User: What is the target?

Reply: It is a limonene-1,2-epoxide hydrolase family protein from Nevskia, possibly just one domain, and the binder is a nanobody. With no assay behind them, all structures and binding effects here are model predictions.

User: Here are the sequences, each numbered sequentially along its chain.

Target: MTAQQTVEAFIANWPKADRFYPCVREYFTADCLYENIGVSKTTGPEEAIAWFTMMSTQLPFVSIDVDMLAIAAVGDTVLTERIDYLKDKDGNTLLTIPLMGIFKLRDGKICEWRDYFDTTPFKG

Starting nanobody: QVKLEESGGGLVQAGRSLRLSCAASEHLFNKDFMGWFRQAPGKERESVAVIVWDSGATSYADSVKGRFTISRDNAKKTLYLQMNSLKPEDTAVYYCAAMDEDNIGNPSWGQGTQVTVSS

The two are predicted to dock like this:
């Protein structure tokens, strides 16, 4: 799979509540750097899952629908423009996040993921 | 059915420390997420710290990073919260919670333990 196809396959898991956490373990390298710029940084899949779990207790999302507005690859770097819709168990949208995201791949897995977005709602 | 029981709360002077414990009945510690949550008067309940039980990976609210430490003892099926450098803003009822990946957002809750930090 290309780097772009790998990122598309990763994100395709997010709308499915039973796939959201397993796909993080499946697609991340053990040392994957995951950053929400200005909000959080984690290393490896288990720290990312701990952060998602903490966020879900404040905002009880179980899945993320994605509107992929643009996607492009430069070698093993994939650039995405997205709108992420955080959904609760009933399918209601809890938060809508327009963002730019960068993924870097190594050996067919994601080793770096950075999302850039308006952090004002997260700073309180 | 999981039963969670918090202990270790009390009245403490600002700048001091407390350690909270949460004892669980036997069923959740191998696959589950556990966490500490708190609710101050007139405010919504907020997460304080979460631990992934198997790996020990943790996440903390920004307001407590560097001061609070979540930990676990698998043999005792006990979750801990070490709270250092306590501030009046930390005054709340503290709750232990357990959840699994399939039920994030619908945790099992303890009864809560009051922590009061005086200036």
């Amino acid at each position: 799979m290309t780097a772009q196809q790998t990122v598309e396959a990763f994100i395709a898991n997010w709308p499915k509540a039973d796939r959201f956490y397993p796909c993080v373990r499946e697609y991340f390298t053990a040392d994957c750097l995951y950053e929400n710029i200005g909000v959080s940084k984690t290393t490896g899949p288990e720290e990312a899952i701990a952060w998602f779990t903490m966020m879900s207790t404040q905002l009880p999302f179980v899945s993320i629908d994605v509107d992929m507005l643009a996607i492009a690859a430069v070698g093993d770097t994939v650039l995405t423009e997205r709108i992420d819709y955080l959904k609760d168990k009933d399918g209601n949208t809890l938060l809508t996040i327009p963002l730019m995201g960068i993924f870097k791949l190594r050996d067919g897995k994601i080793c770096e993921w950075r999302d850039y977005f308006d952090t004002t709602p997260f700073k309180g | 059915q999981v039963k969670l029981e918090e202990s270790g709360g009390g009245l403490v002077q600002a700048g001091r420390s407390l350690r909270l414990s949460c004892a669980a009945s036997e069923h959740l510690f191998n696959k589950d997420f556990m966490g500490w949550f708190r609710q101050a008067p007139g405010k919504e309940r907020e997460s304080v710290a979460v631990i992934v039980w198997d790996s020990g990976a943790t996440s903390y609210a920004d307001s407590v990073k560097g001061r609070f430490t979540i930990s676990r003892d698998n043999a005792k099926k006990t979750l801990y919260l070490q709270m250092n450098s306590l501030k009046p803003e930390d005054t709340a009822v503290y709750y232990c919670a357990a959840m699994d990946e399939d039920n994030i957002g619908n945790p099992s809750w303890g009864q809560g333990t009051q922590v009061t930090v005086s200036s």

Where does the nanobody sit?

Reply: It lies against a mostly helical surface comprising target Y21 and R25, the stretch from E46 to Q58, and the loop residue P60. The nanobody presents all three CDRs and part of its framework. Each mutant is compared with the incumbent, the best design so far.

User: What happens with S to K at position 55 and G to F at position 105?

Reply: Computed binding goes down sharply. In the starting nanobody, S55 of CDR2 rests against target E46, while G105 of CDR3 grazes target P60. Lysine might seem a good partner for glutamate, but the mutant cannot be placed reliably. Either larger side chain could be crowding the interface.

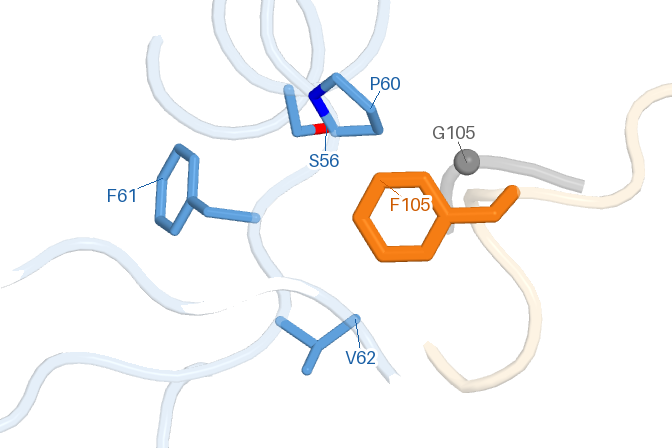
G to F at position 105 near target S56, P60 and F61, with the old side chain gray, the new one orange and target residues blue. The close-ups each come from a single predicted structure, whose polar contacts are dashed; some don't hold up in repeat predictions, and the text doesn't count them.

User: And V to F at position 50 with A to N at position 57?

Reply: This pair is predicted to impair binding severely. Both positions are in CDR2, where V50 meets target T53 and M54, and A57 meets target E46 and E47. No dependable binding mode emerges. Small residues lying against a helix plausibly have little room to grow, though neither substitution is isolated.

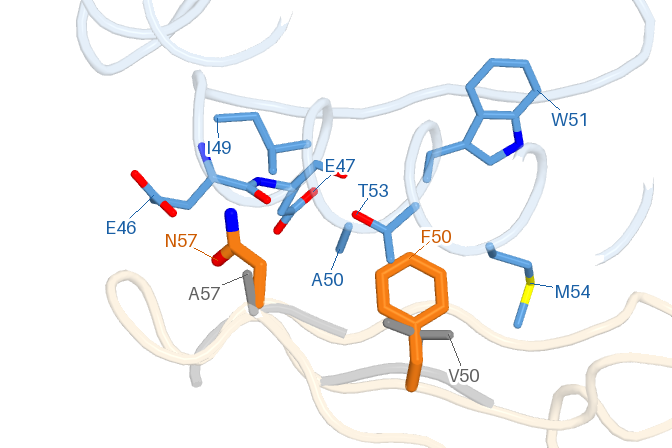
V to F at position 50 and A to N at position 57, overlaid on the earlier pose beside target E46, E47, T53 and M54.

User: What about N to D at position 103?

Reply: It is predicted to be beneficial, and this mutant becomes the incumbent. The CDR3 residue gains a negative charge with little change in shape. Neither version touches the target consistently, so contacts do not explain the gain.

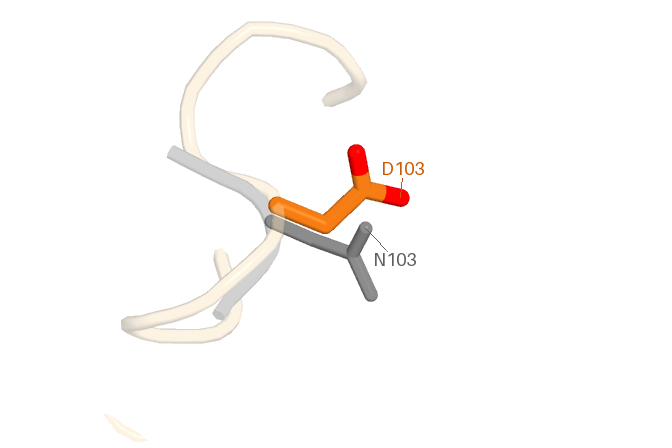
N to D at position 103, with no target residue close enough to draw.

User: How about M to L at position 99 and G to N at position 105?

Reply: Computed binding goes up substantially, and both CDR3 substitutions join D103 in the incumbent. M99 lies against target T53 and T57, whereas L99 only brushes T57. G105 has no lasting partner in the previous incumbent, but N105 rests on target P60 and hydrogen-bonds to its backbone. An amide suits an exposed loop backbone and may explain the gain, although leucine could contribute too.

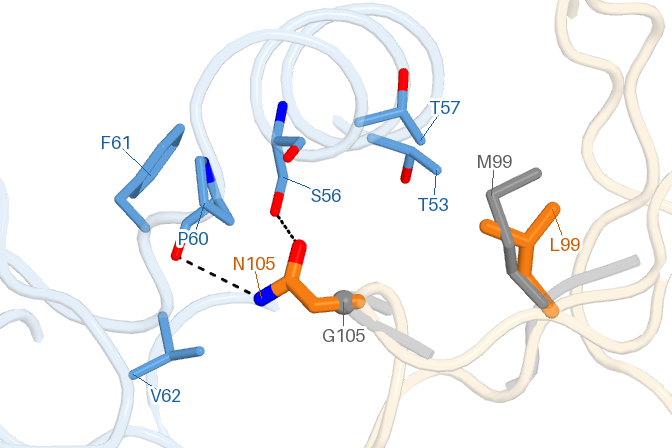
M to L at position 99 and G to N at position 105, near target T53, T57 and P60.

User: What of K to Y at position 31 with N to D at position 106?

Reply: Together they are predicted to improve binding, and both are carried forward. Neither position 31 in CDR1 nor 106 in CDR3 holds a steady contact before or after. The nanobody becomes more negative, but no direct interaction accounts for the result.

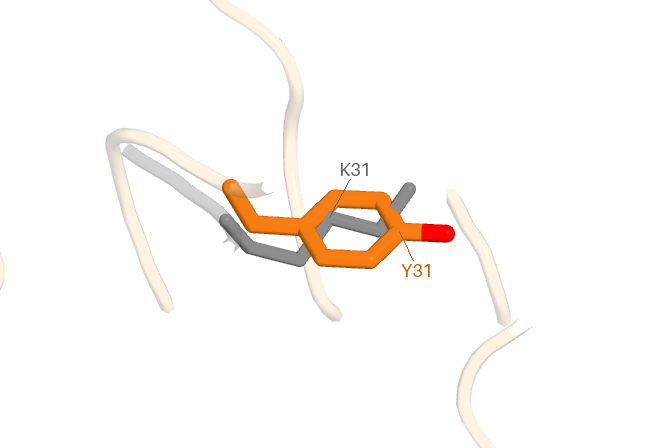
K to Y at position 31, with no target residue within drawing range.

User: What does V to W at position 52 do?

Reply: It is predicted to be strongly deleterious. V52 in CDR2 sits against target A50. Tryptophan also reaches target Y21 and I49 and hydrogen-bonds to T53, while nanobody S47 picks up target Q58. However, nanobody F33 loses Y21 and I49, and S55 loses a hydrogen bond to target E46. The indole appears to displace a neighbor that already fits well.

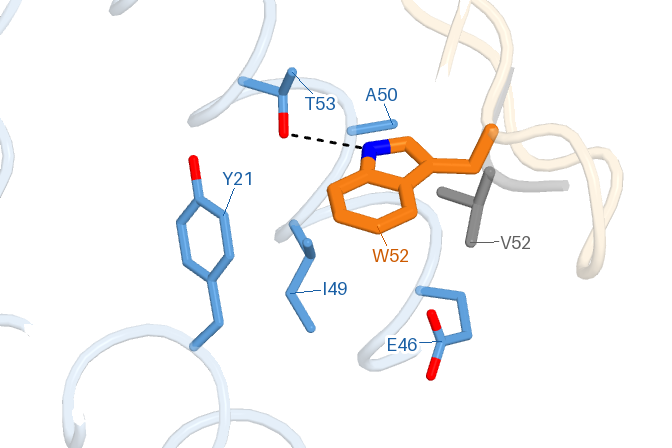
V to W at position 52, among target Y21, I49, A50 and T53.

User: And F to W at position 33 with E to F at position 101?

Reply: Computed binding falls a long way. F33 in CDR1 nestles against target Y21, I49 and T53, whereas W33 touches T53 and T57. In CDR3, F101 keeps glutamate's contact with target Y21 but cannot form its salt bridge to R25. Losing either the hydrophobic fit or the charge pair could be responsible.

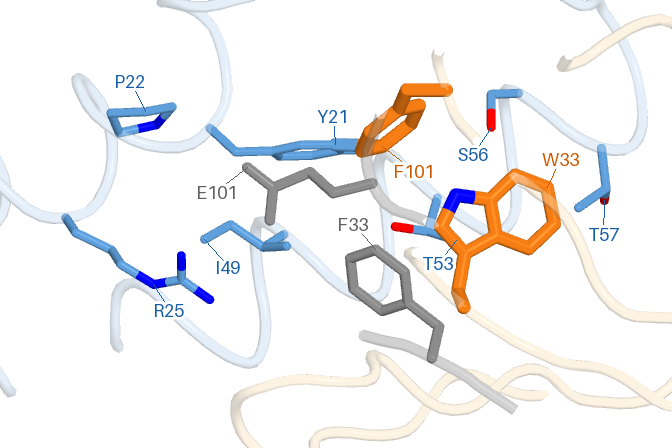
F to W at position 33 and E to F at position 101, near target Y21, R25, I49 and T53.

User: How does S to A at position 55 fare?

Reply: It is predicted to be neutral, so the incumbent keeps serine. Alanine still touches target E46 but lacks the hydroxyl that hydrogen-bonds to it. That bond seems to be worth little, perhaps because water can satisfy the glutamate equally well.

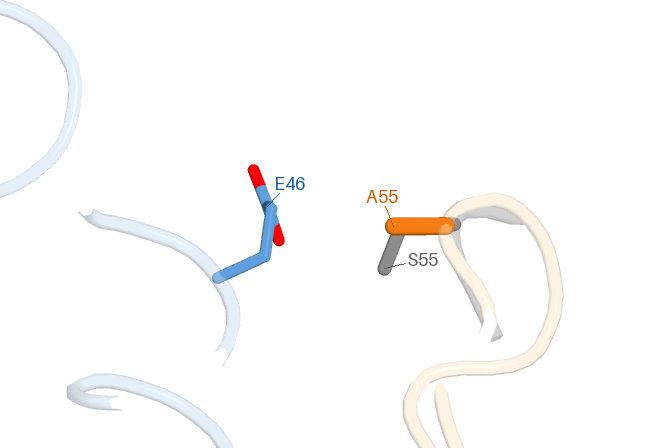
S to A at position 55, beside target E46.

User: What if S to A at position 55 comes with S to P at position 59?

Reply: That mutant is predicted to impair binding greatly. The nanobody has no convincing placement, whereas the incumbent sets S55 against target E46 and S59 against target A50 and M54. Since A55 alone is tolerated, proline is the likely cause. It removes a backbone NH and may distort the strand at the end of CDR2.

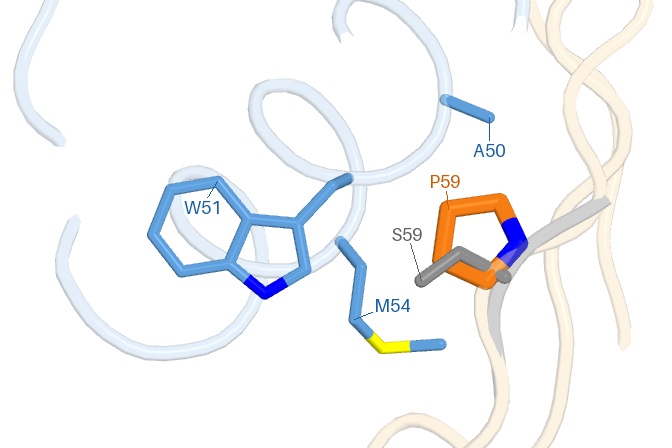
S to P at position 59, overlaid on the earlier pose near target A50, W51 and M54.

User: What about V to H at position 52 and A to W at position 57?

Reply: Computed binding drops steeply, and the model finds no trustworthy pose. Rings replace the compact side chains that face target A50, E46 and E47. Either may hold CDR2 too far from the helix.

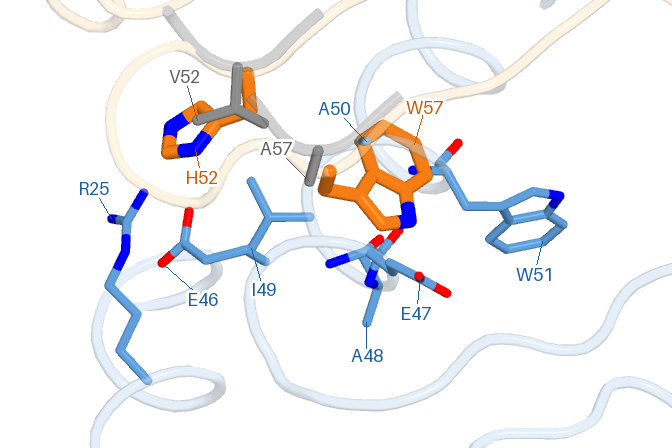
V to H at position 52 and A to W at position 57, superimposed on the earlier pose near target E46, E47 and A50.

User: And F to H at position 33 with E to D at position 101?

Reply: The pair is predicted to be deleterious. H33 retains target Y21 and T53, adding a hydrogen bond to the latter, but gives up I49. D101 keeps its charge yet loses the salt bridge to target R25 and only skims Y21, presumably because it is shorter. CDR3 contacts also shift: I104 trades target T53 for T57 and P60, and D103 meets target K89. The new contacts apparently do not cover the losses.

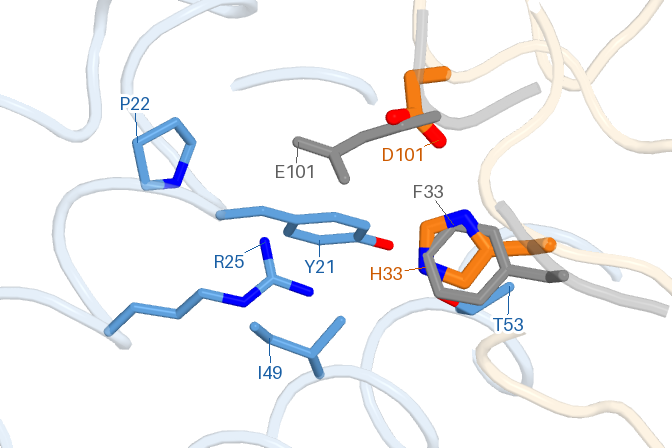
F to H at position 33 and E to D at position 101, with target Y21, R25, I49 and T53.

User: What happens with V to Y at position 52?

Reply: This substitution is predicted to impair binding heavily. Tyrosine leaves valine's partner, target A50, to lie against E46 and hydrogen-bond to R25. Nanobody S55 loses its bond to E46, but the alanine mutant suggests that costs little. As with tryptophan, the likelier problem is a ring too large for valine's space.

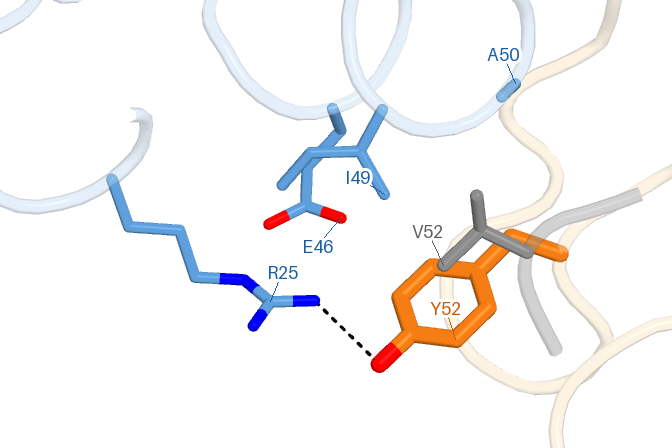
V to Y at position 52, near target R25, E46 and A50.

User: How about F to V at position 33 and S to G at position 59?

Reply: Computed binding goes down by a wide margin. V33 keeps target T53 but no longer reaches Y21 or I49, and G59 makes only glancing contact with target A50 and M54. Both substitutions remove atoms and probably leave gaps, so smaller is not automatically safer.

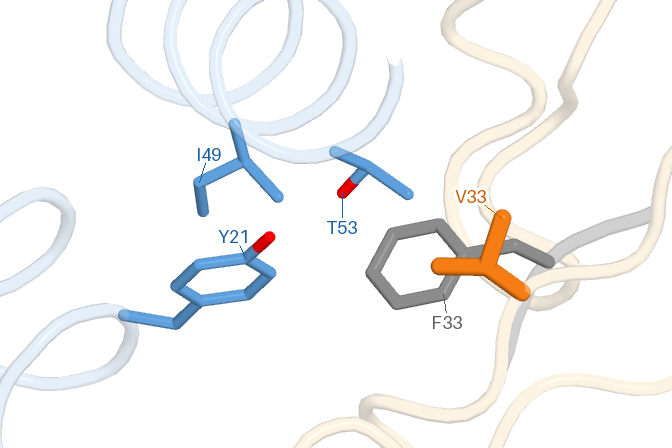
F to V at position 33, facing target Y21, I49 and T53.

User: What of S to R at position 59 with E to S at position 101?

Reply: They are predicted to be highly deleterious, and the mutant's position on the target is uncertain. Arginine may be too long for serine's spot beside target A50 and M54, while S101 lacks the charge to pair with target R25. Their effects cannot be separated.

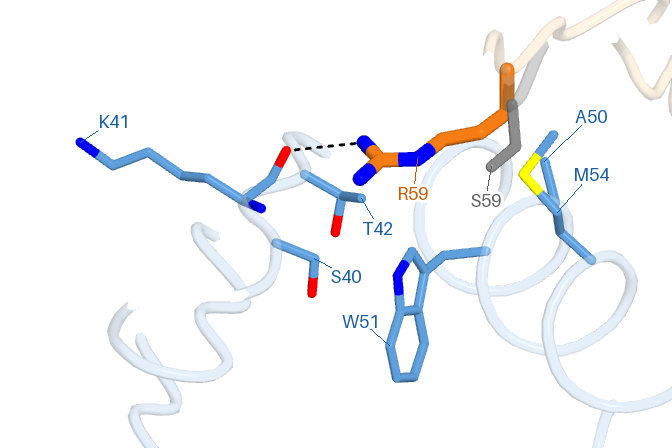
S to R at position 59, near target T42, A50, W51 and M54.

User: And V to N at position 50 with S to L at position 59?

Reply: Computed binding is far lower, with no reliable arrangement of the two chains. Both original residues touch target M54. Asparagine would bring a polar amide to that greasy side chain, and leucine may overfill serine's space despite being hydrophobic.

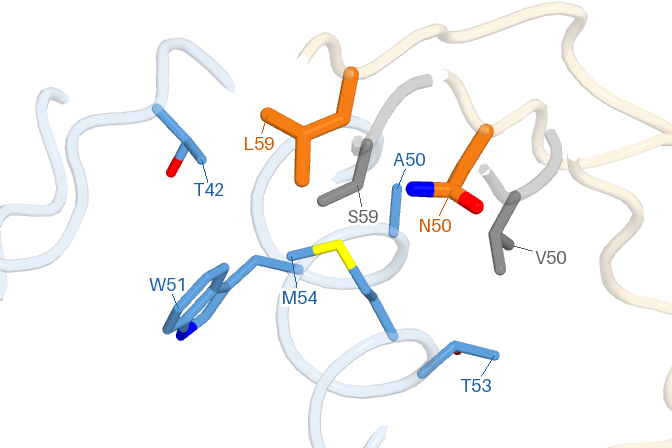
V to N at position 50 and S to L at position 59, near target A50, T53 and M54.

User: What about Y to K at position 31 and N to P at position 105?

Reply: This mutant is predicted to impair binding considerably. Position 31 has no persistent contact either way. P105 touches target P60 just as N105 does, and nanobody S47 gains target Q58, so the contacts offer little explanation. Proline may constrain CDR3, or restoring lysine may undo part of an earlier gain.

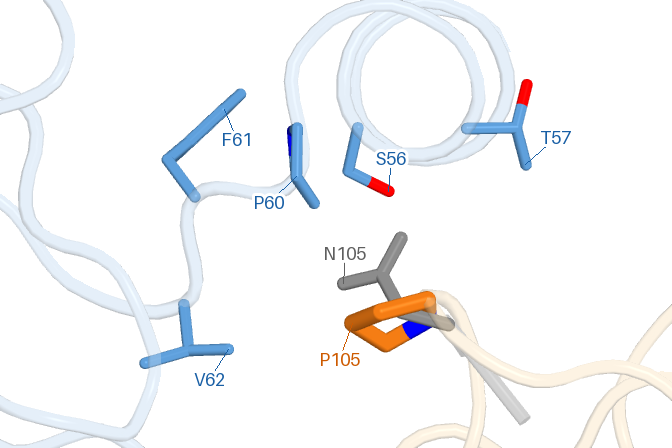
Y to K at position 31 is not drawn here, only N to P at position 105 near target S56, T57 and P60.

User: Which design is best overall?

Reply: It is the incumbent carrying Y31, L99, D103, N105 and D106. It has a confidently modelled interface and is predicted to bind far better than the start. Its N105 still touches target P60, though the backbone hydrogen bond does not appear in every prediction.

Final nanobody: QVKLEESGGGLVQAGRSLRLSCAASEHLFNYDFMGWFRQAPGKERESVAVIVWDSGATSYADSVKGRFTISRDNAKKTLYLQMNSLKPEDTAVYYCAALDEDDINDPSWGQGTQVTVSS

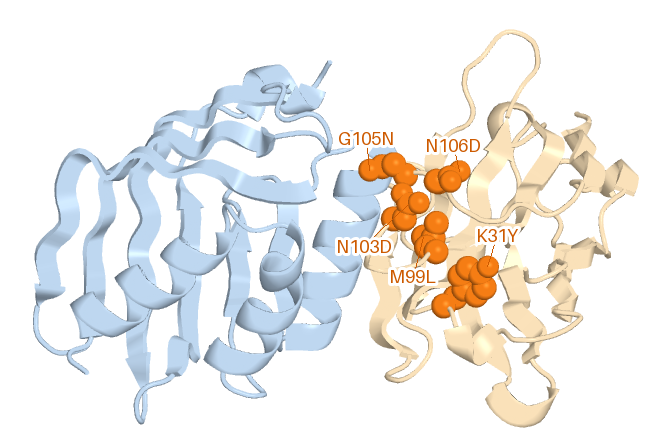
The final complex, with the target pale blue, the nanobody pale orange and side chains that differ from the start as orange spheres.

User: What does this target want from a binder?

Reply: The predictions favor phenylalanine at nanobody position 33 against target Y21, I49 and T53, and glutamate at 101, long enough to reach target R25. Both preferences are inferred from paired substitutions. Along the target helix they favor a compact CDR2, with valines at 50 and 52, alanine at 57, serine at 59, and serine or alanine at 55.

Framework F37 and S47 meet target T57, and nanobody I104 meets target T53, but none of these is varied. The largest predicted gain pairs leucine at 99 with asparagine at 105, beside target P60. Aspartate at 103, and Y31 together with D106, are favored without steady contacts.

The predictions argue against large rings at 52 and proline at 59, and less directly against bulk elsewhere in CDR2 or losing the salt bridge. Extra contacts seem to be a poor trade when they disturb an existing fit.